The target is the phosphatidylglycerol lysyltransferase C-terminal domain-containing protein from Prosthecochloris, possibly just one domain of it.

Here is its sequence: MTLSVQEPLPLSWARSGTCEPVYRSISLPLSRATWIPFANIPKNYTLSSVKKDLEDLFPEGFLVRGCSKQTAGFFKQKGGAVLRTGAEAVLCLQNGHFEKKSLRKLLHQAEKKGRIVEVPLNDENKRHLLALQRQARHSAKPQLANVFRTYPFDACRCFVLCSFADEWLAAVTITTREDALAHTELMLKRDNSPPGSMEFLLAGVFDVLRQEGFFEWSLGEVPFFHLGQRRNVPSRLEESIVVLIAELFRDVYDFRGLFYFKNKFYPQWRDVYLYSLQGISLLTLADMAVKTRYAALVGQKVFNVLKEPFFSDR

And here is our starting design, a 68-residue minibinder: RRRKFIWENENDNLYLIEIDDDDDRRRVYIYRLPDDDGDDDDKEFLVEIEYPPKFRLSITTIASAIRR

In silico complex, binder last:
């Protein structure tokens, strides 16, 4: 029995009780490759078998986001390219991540407002999640698509902070990436929830996962984090282009806010990679920008800037 | 050996592709998923195709089978 997983599944992929692997795949029209943002993998199904499945079914090329350095290295052994895209925030369930005095004060206030409960992701509770999403912070910033699970795959668990009037103040969904490795998919909080609601919910989930014997819990990727750092190795063209894109569109999505929130818990930050069998080109990056809805967010932001009387240049 | 793919094509249509391999053949079942977010009972069977063992599939092959 291994004490650690050397090459864990990509983020938002899950080990599950299914008898066969189930892959969610999306055609990329420009690069002509196929992106596999999610998959349910049987518990003893090897990453080697996964790679063979993908090579067999998508000989024109496939992409996998959310790889650790080790998993990206595994995929790359026989060809393809990897690109660093950001970093993930990892909590160690053997450590204290909720001990800071100011954080404890927030948790104490929030626990007076409700209780934490795990709920099944049935049709009723999916509707509750959608209702919570509509009540969340201003929805003028649509969420990125295909970077986290919603409801088409069954391998998610859902935890909610319920007020004592049975209203959902916040919700978190997680996947089991490997037997002892968890990953956060959605974090939803309605606008009028008490201060510390999400922090309290995460503290409760942390306790549940620790009691169940999980080793690590990833709070997910912050895209573009750690990019732009100069290394002593010359940057690849693809990486330089991603850095340029991140700089041009820094204000489109609140990645800094994501970093600051996740950093409250003092996580270990680990680099995250995109793997592509056919290599990574401008067409690959354009496809990903469209299919994650990043391009739509950019277009919406540009349109809003052009409408305001406060136009900064040109 | 069985593997399943939920494939979103360029028109945002969803298909379920089940691949059932044995030593003698590769069987492919294709269903349309109309909009259900977790219930396979709503899937619509489209086509079953039998290929030689280890026949190399592609999205083009699957798309052609659907247009049949």

Every structure and binding effect we discuss is a computer prediction, with nothing measured.

We begin with R2→K, in the binder's first strand. Of the two, the starting design and this variant, the better predicted binder is the variant. Arginine lies against the target's E20, and lysine does the same, keeping a positive charge beside an acidic side chain. Further along, the binder's E10 picks up a contact with target P29. That may help, though the contacts offer no clear reason for the gain. We keep K2, and this design becomes our baseline, the best so far, on which the next change is made.

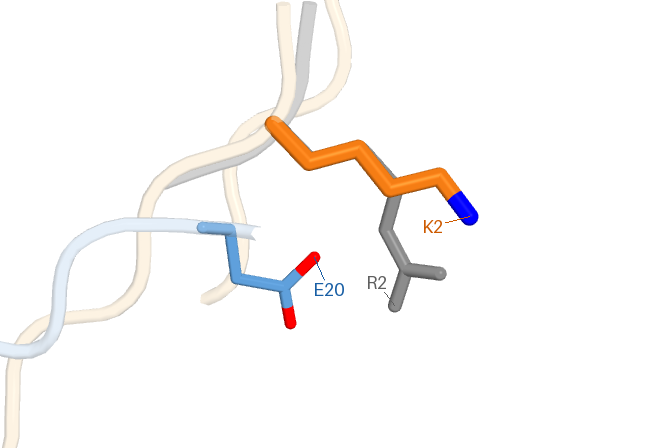
R2→K beside target E20, with the old side chain in gray, the new one in orange and the target in blue. Throughout, dashed lines are the polar contacts of just the one model drawn; the text counts only contacts that most of the models share.

Next comes D37→T, in a binder loop. The variant's computed affinity, compared with that of the baseline, seems about the same. Aspartate only grazes target Y151, and threonine only grazes target R24 and P152. The binder's E8 also loses a salt bridge to target K291, at no evident cost. This loop position appears peripheral, and we stay with D37.

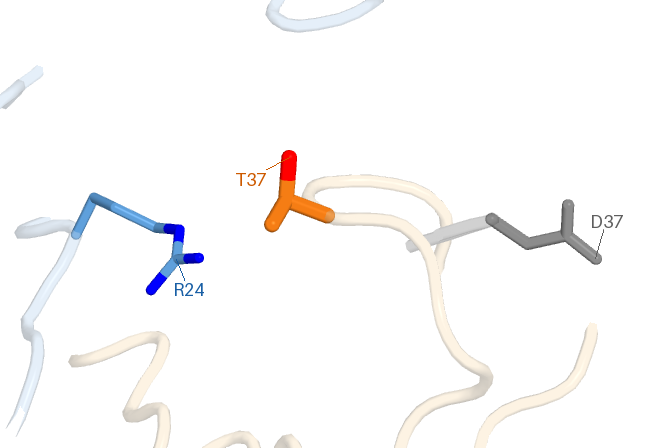
D37→T near target R24, with the old binder laid onto the new pose.

Now take S58→M, in the loop just before the binder's helix. This change is predicted to make it bind the target worse. The small serine rests against target P59, whereas methionine finds no lasting contact and the binder docks in a different pose. Perhaps a long, greasy side chain cannot be accommodated in the original arrangement. Serine stays.

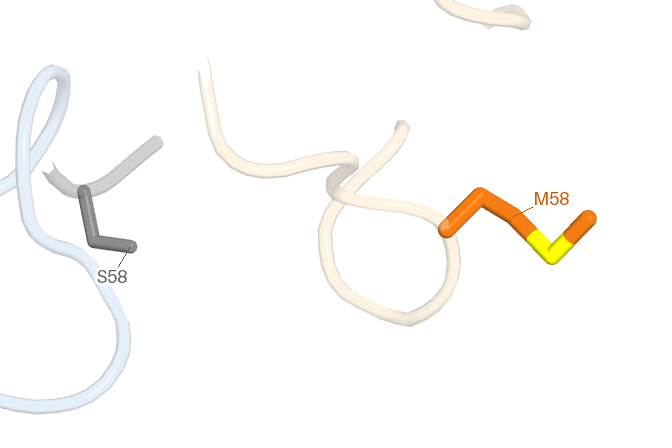
S58→M, with the old binder laid onto the new pose and no target residue close enough to draw.

What about G38→K, another loop change? Between the baseline and this variant, neither is expected to be the better binder. Glycine brushes target Y151, and lysine makes no consistent contact at all. A new charge presumably does little without a partner, and we leave the baseline alone.

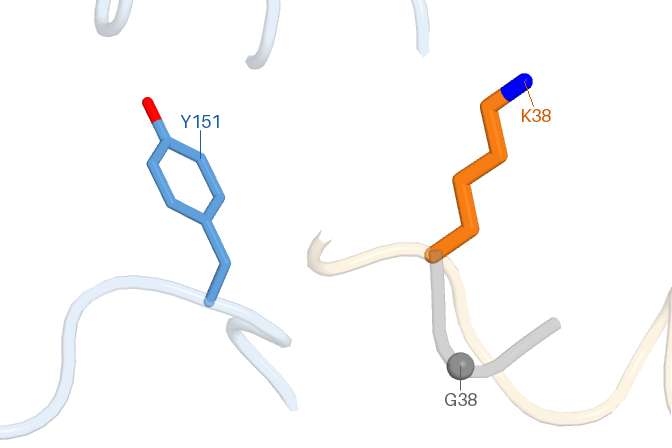
G38→K shown with target Y151.

Then we have R56→K, back in the loop before the helix. The modelled affinity is, seemingly, much the same as the baseline's. In this comparison arginine only just reaches target P59, and lysine lets go of it. The charge is preserved and the lost contact is faint, which probably explains the indifference. We retain R56.

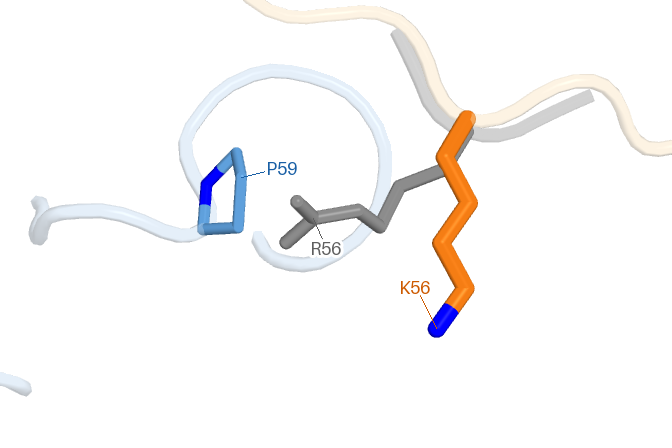
R56→K shown with target P59.

Let's return to the first strand for I6→Q. The prediction is that this makes the design bind far worse. The isoleucine lies against target V22, R24 and F153, while its backbone hydrogen-bonds to target Y23 and S25, pairing the binder's strand with the target's. Glutamine instead hydrogen-bonds to target E20, and its backbone pairs with target P21 and Y23. So the strand has slid by two residues. The binder's K2 leaves target E20, and its R3 loses its packing on target P21 and D53, with new contacts elsewhere failing to compensate. I would infer that isoleucine, hydrophobic and branched close to the backbone as strands prefer, helps hold the alignment. We keep I6.

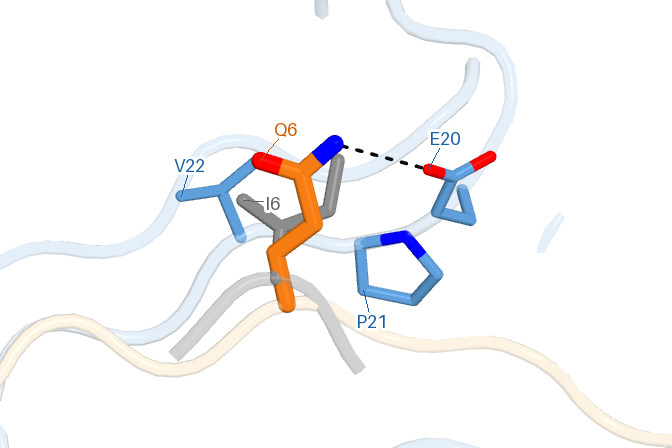
I6→Q with target E20, P21 and V22, the old binder laid onto the new pose.

The next variant is R26→Y + S58→L. Of the two designs, the baseline is by far the better predicted binder. R26, in the binder's third strand, forms a salt bridge with target D56, while the uncharged tyrosine has no stable partner. Leucine gives up the serine's contact with target P59 and only skims target D56 and L57, and the pose is different. This echoes the methionine result at position 58, but we cannot divide the blame between the changes. Neither goes forward.

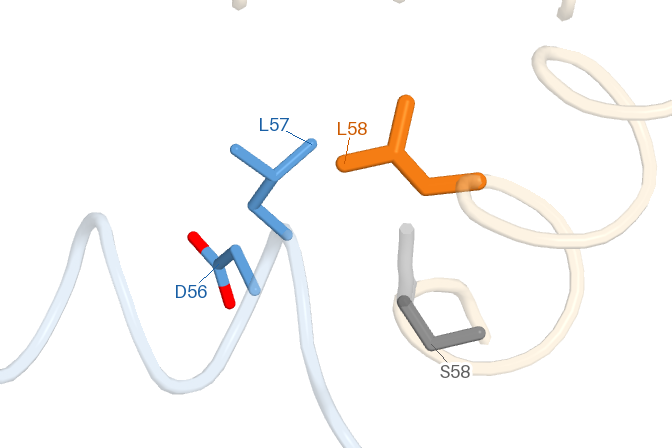
S58→L with target D56 and L57, the old binder laid onto the new pose.

Consider E8→S + D36→E. This variant's computed affinity appears lower than the baseline's. In the first strand, E8 forms salt bridges with target R24 and K291, packs against target I26, and pairs its backbone with target S25 and S27. Serine still hydrogen-bonds to R24, but its backbone now pairs with target Y23 and S25. The strand has slipped again, with similar losses at the binder's K2 and R3. Loop position 36 makes no steady contact with either side chain, so the missing charge at position 8 is the likelier cause, although it is not tested alone. The baseline stands.

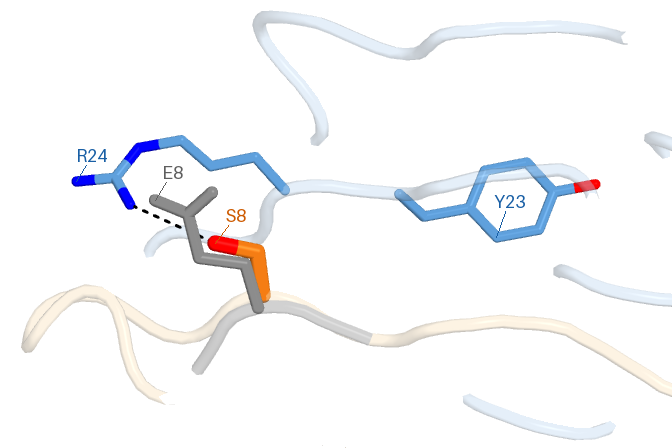
E8→S with target Y23 and R24, the old binder laid onto the new pose.

Now for F5→I, also in the first strand. This change is modelled to make the design bind better. Phenylalanine touches target Y23, D53, L57 and F58, while isoleucine touches only L57. The binder's E10 gains a contact with target S27, but its R3 and R26 lose their salt bridges to target D56. Notice that the contacts alone would not tell you this is an improvement. Possibly isoleucine suits the strand better while remaining hydrophobic enough for this patch. I5 joins K2 in the new baseline.

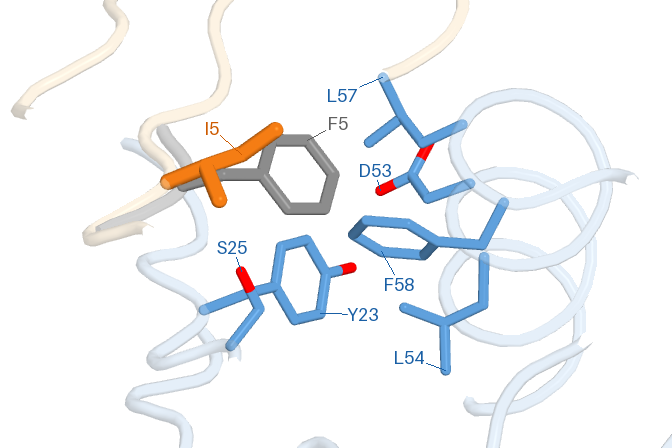
F5→I among target Y23, S25, D53, L54, L57 and F58.

We move to I6→M + E10→Y. Between this variant and the baseline, the predictions favor the baseline by a wide margin. In the baseline, I6 rests on target V22 and R24, and E10, in the loop after the strand, rests on target S27 and P29. The variant cannot be placed on the target with confidence, so we have no new contacts to read. Methionine is hydrophobic but lacks isoleucine's branching, which could matter, yet the tyrosine may just as well be responsible. We drop both.

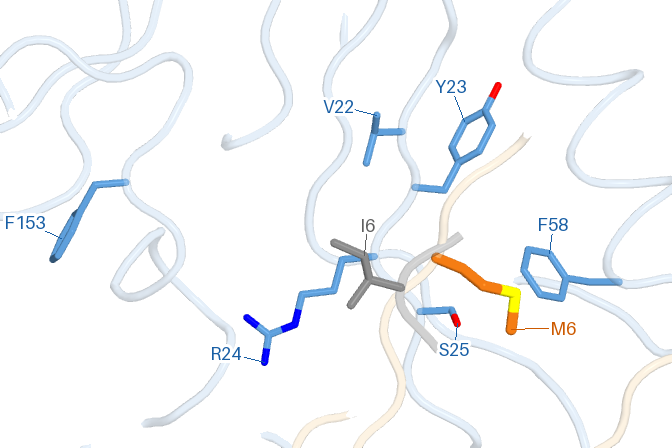
I6→M with target V22, Y23, R24, S25, F58 and F153.

Here is K4→Q + I6→T, both in the first strand. Its expected affinity seems lower than the baseline's. K4 forms a salt bridge with target E20, which glutamine replaces with a hydrogen bond. Threonine keeps the isoleucine's contact with target R24 but loses target V22. The backbone pairing survives at both positions, so the cost plausibly comes from the lost charge, the reduced hydrophobic packing, or both. We keep K4 and I6.

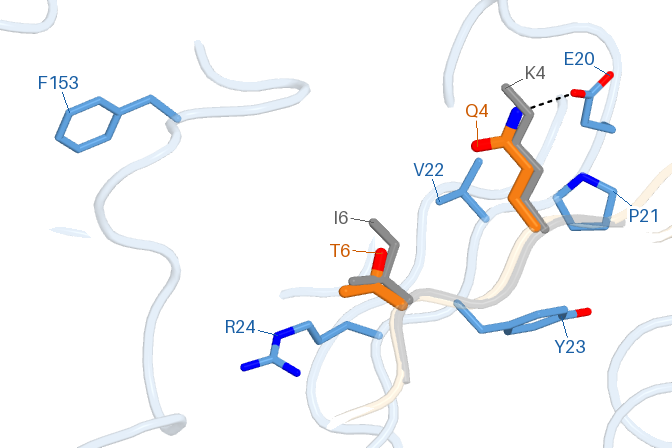
K4→Q + I6→T with target E20, P21, V22, Y23, R24 and F153.

Next is R1→L + I59→Q, one change at the start of the first strand and one in the helix. Together they are predicted to make the design bind better. R1 hydrogen-bonds to target Y45 and forms a salt bridge with target D53, whereas leucine merely brushes Y45. I59 packs against target F58, with a backbone hydrogen bond to target L57. Glutamine instead hydrogen-bonds to target S27 and T34 and engages E60 through packing and a backbone hydrogen bond. Its amide can both donate and accept, which suits those hydroxyl-bearing neighbors.

Meanwhile the binder's R3 regains target D56 and reaches target L57, and its I5 reaches target F58. The binder's E8, E10 and S58 lose target K291, S27 and P59, respectively. The glutamine is a tempting explanation, but neither change is tested alone. Both enter the baseline.

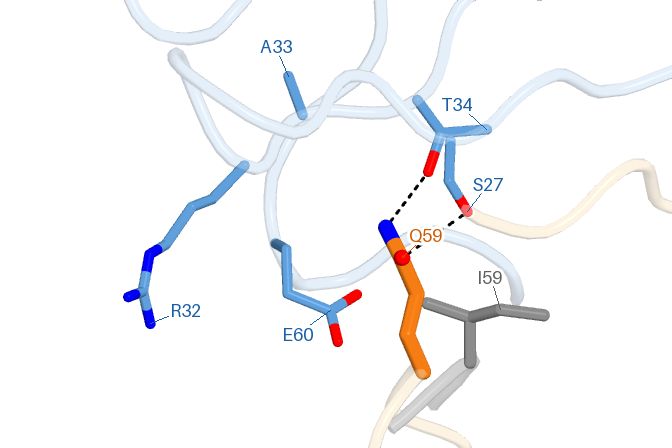
I59→Q with target S27, R32, A33, T34 and E60, the old binder laid onto the new pose.

In the binder's second strand, we try L14→Y. Of the baseline and the variant, neither comes out ahead in predicted binding. Leucine has only a glancing contact with target R24, and tyrosine has no reliable one. The salt bridge from the binder's E8 to R24 also disappears, which warns us against resting too much on that single interaction. We stay with L14.

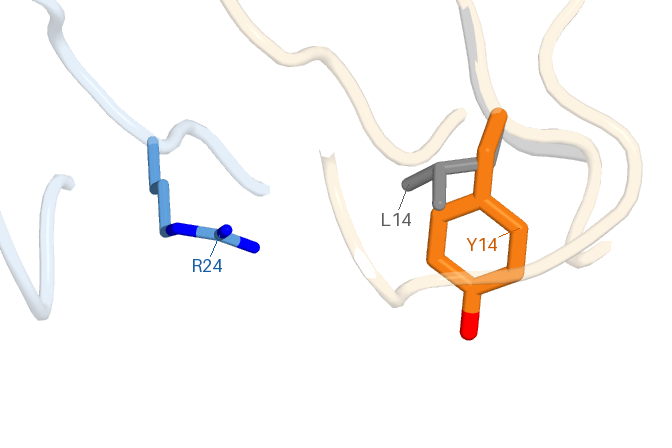
L14→Y shown with target R24.

We then come to R56→V. Seemingly, its computed affinity is about level with the baseline's. Arginine and valine both lie against target P59, so this loop position apparently needs no positive charge. R56 remains.

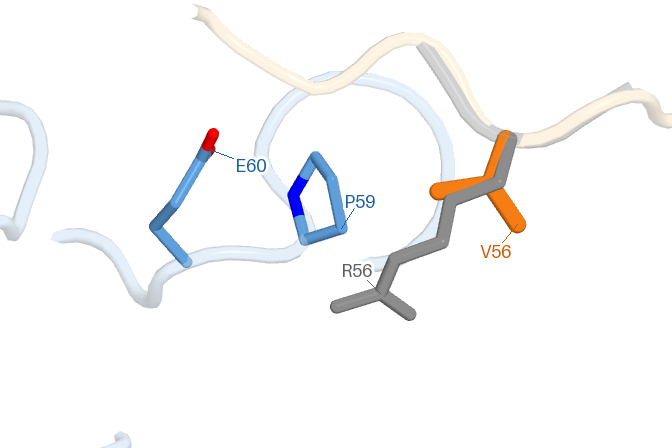
R56→V with target P59 and E60.

The best design overall therefore carries R1→L + R2→K + F5→I + I59→Q. It is predicted to bind far better than the starting design, and its interface is modelled with confidence.

Here is its sequence: LKRKIIWENENDNLYLIEIDDDDDRRRVYIYRLPDDDGDDDDKEFLVEIEYPPKFRLSQTTIASAIRR

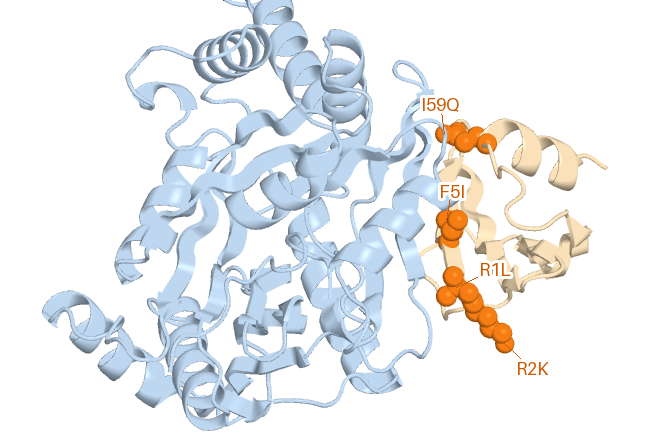
The whole final complex, with the target in pale blue, the binder in pale orange and the side chains that differ from the start as orange spheres.

So what does this target want? The predictions favor a binder strand whose backbone, at positions 4, 6 and 8, pairs with the target's stretch from P21 to S27. Along it they favor lysine at 2 and 4 beside target E20, arginine at 3 facing target D53 and D56, isoleucine at 5 on target L57 and F58, isoleucine at 6 on target V22 and R24, and glutamate at 8 near R24. In support, the binder's W7 hydrogen-bonds to target S27, its I19 rests on target L57, and its D12 and R26 form salt bridges with target K291 and D56, respectively. Glutamine at 59, alongside leucine at 1, is favored and reaches target S27, T34 and E60.

The changes tried at binder positions 14, 37, 38 and 56 make little predicted difference. What the predictions advise against is replacing I6, putting a bulky hydrophobic residue at 58, or letting the strand slip out of alignment. With less certainty, since these changes come only in pairs, they also discourage removing the charges at 4, 8 and 26.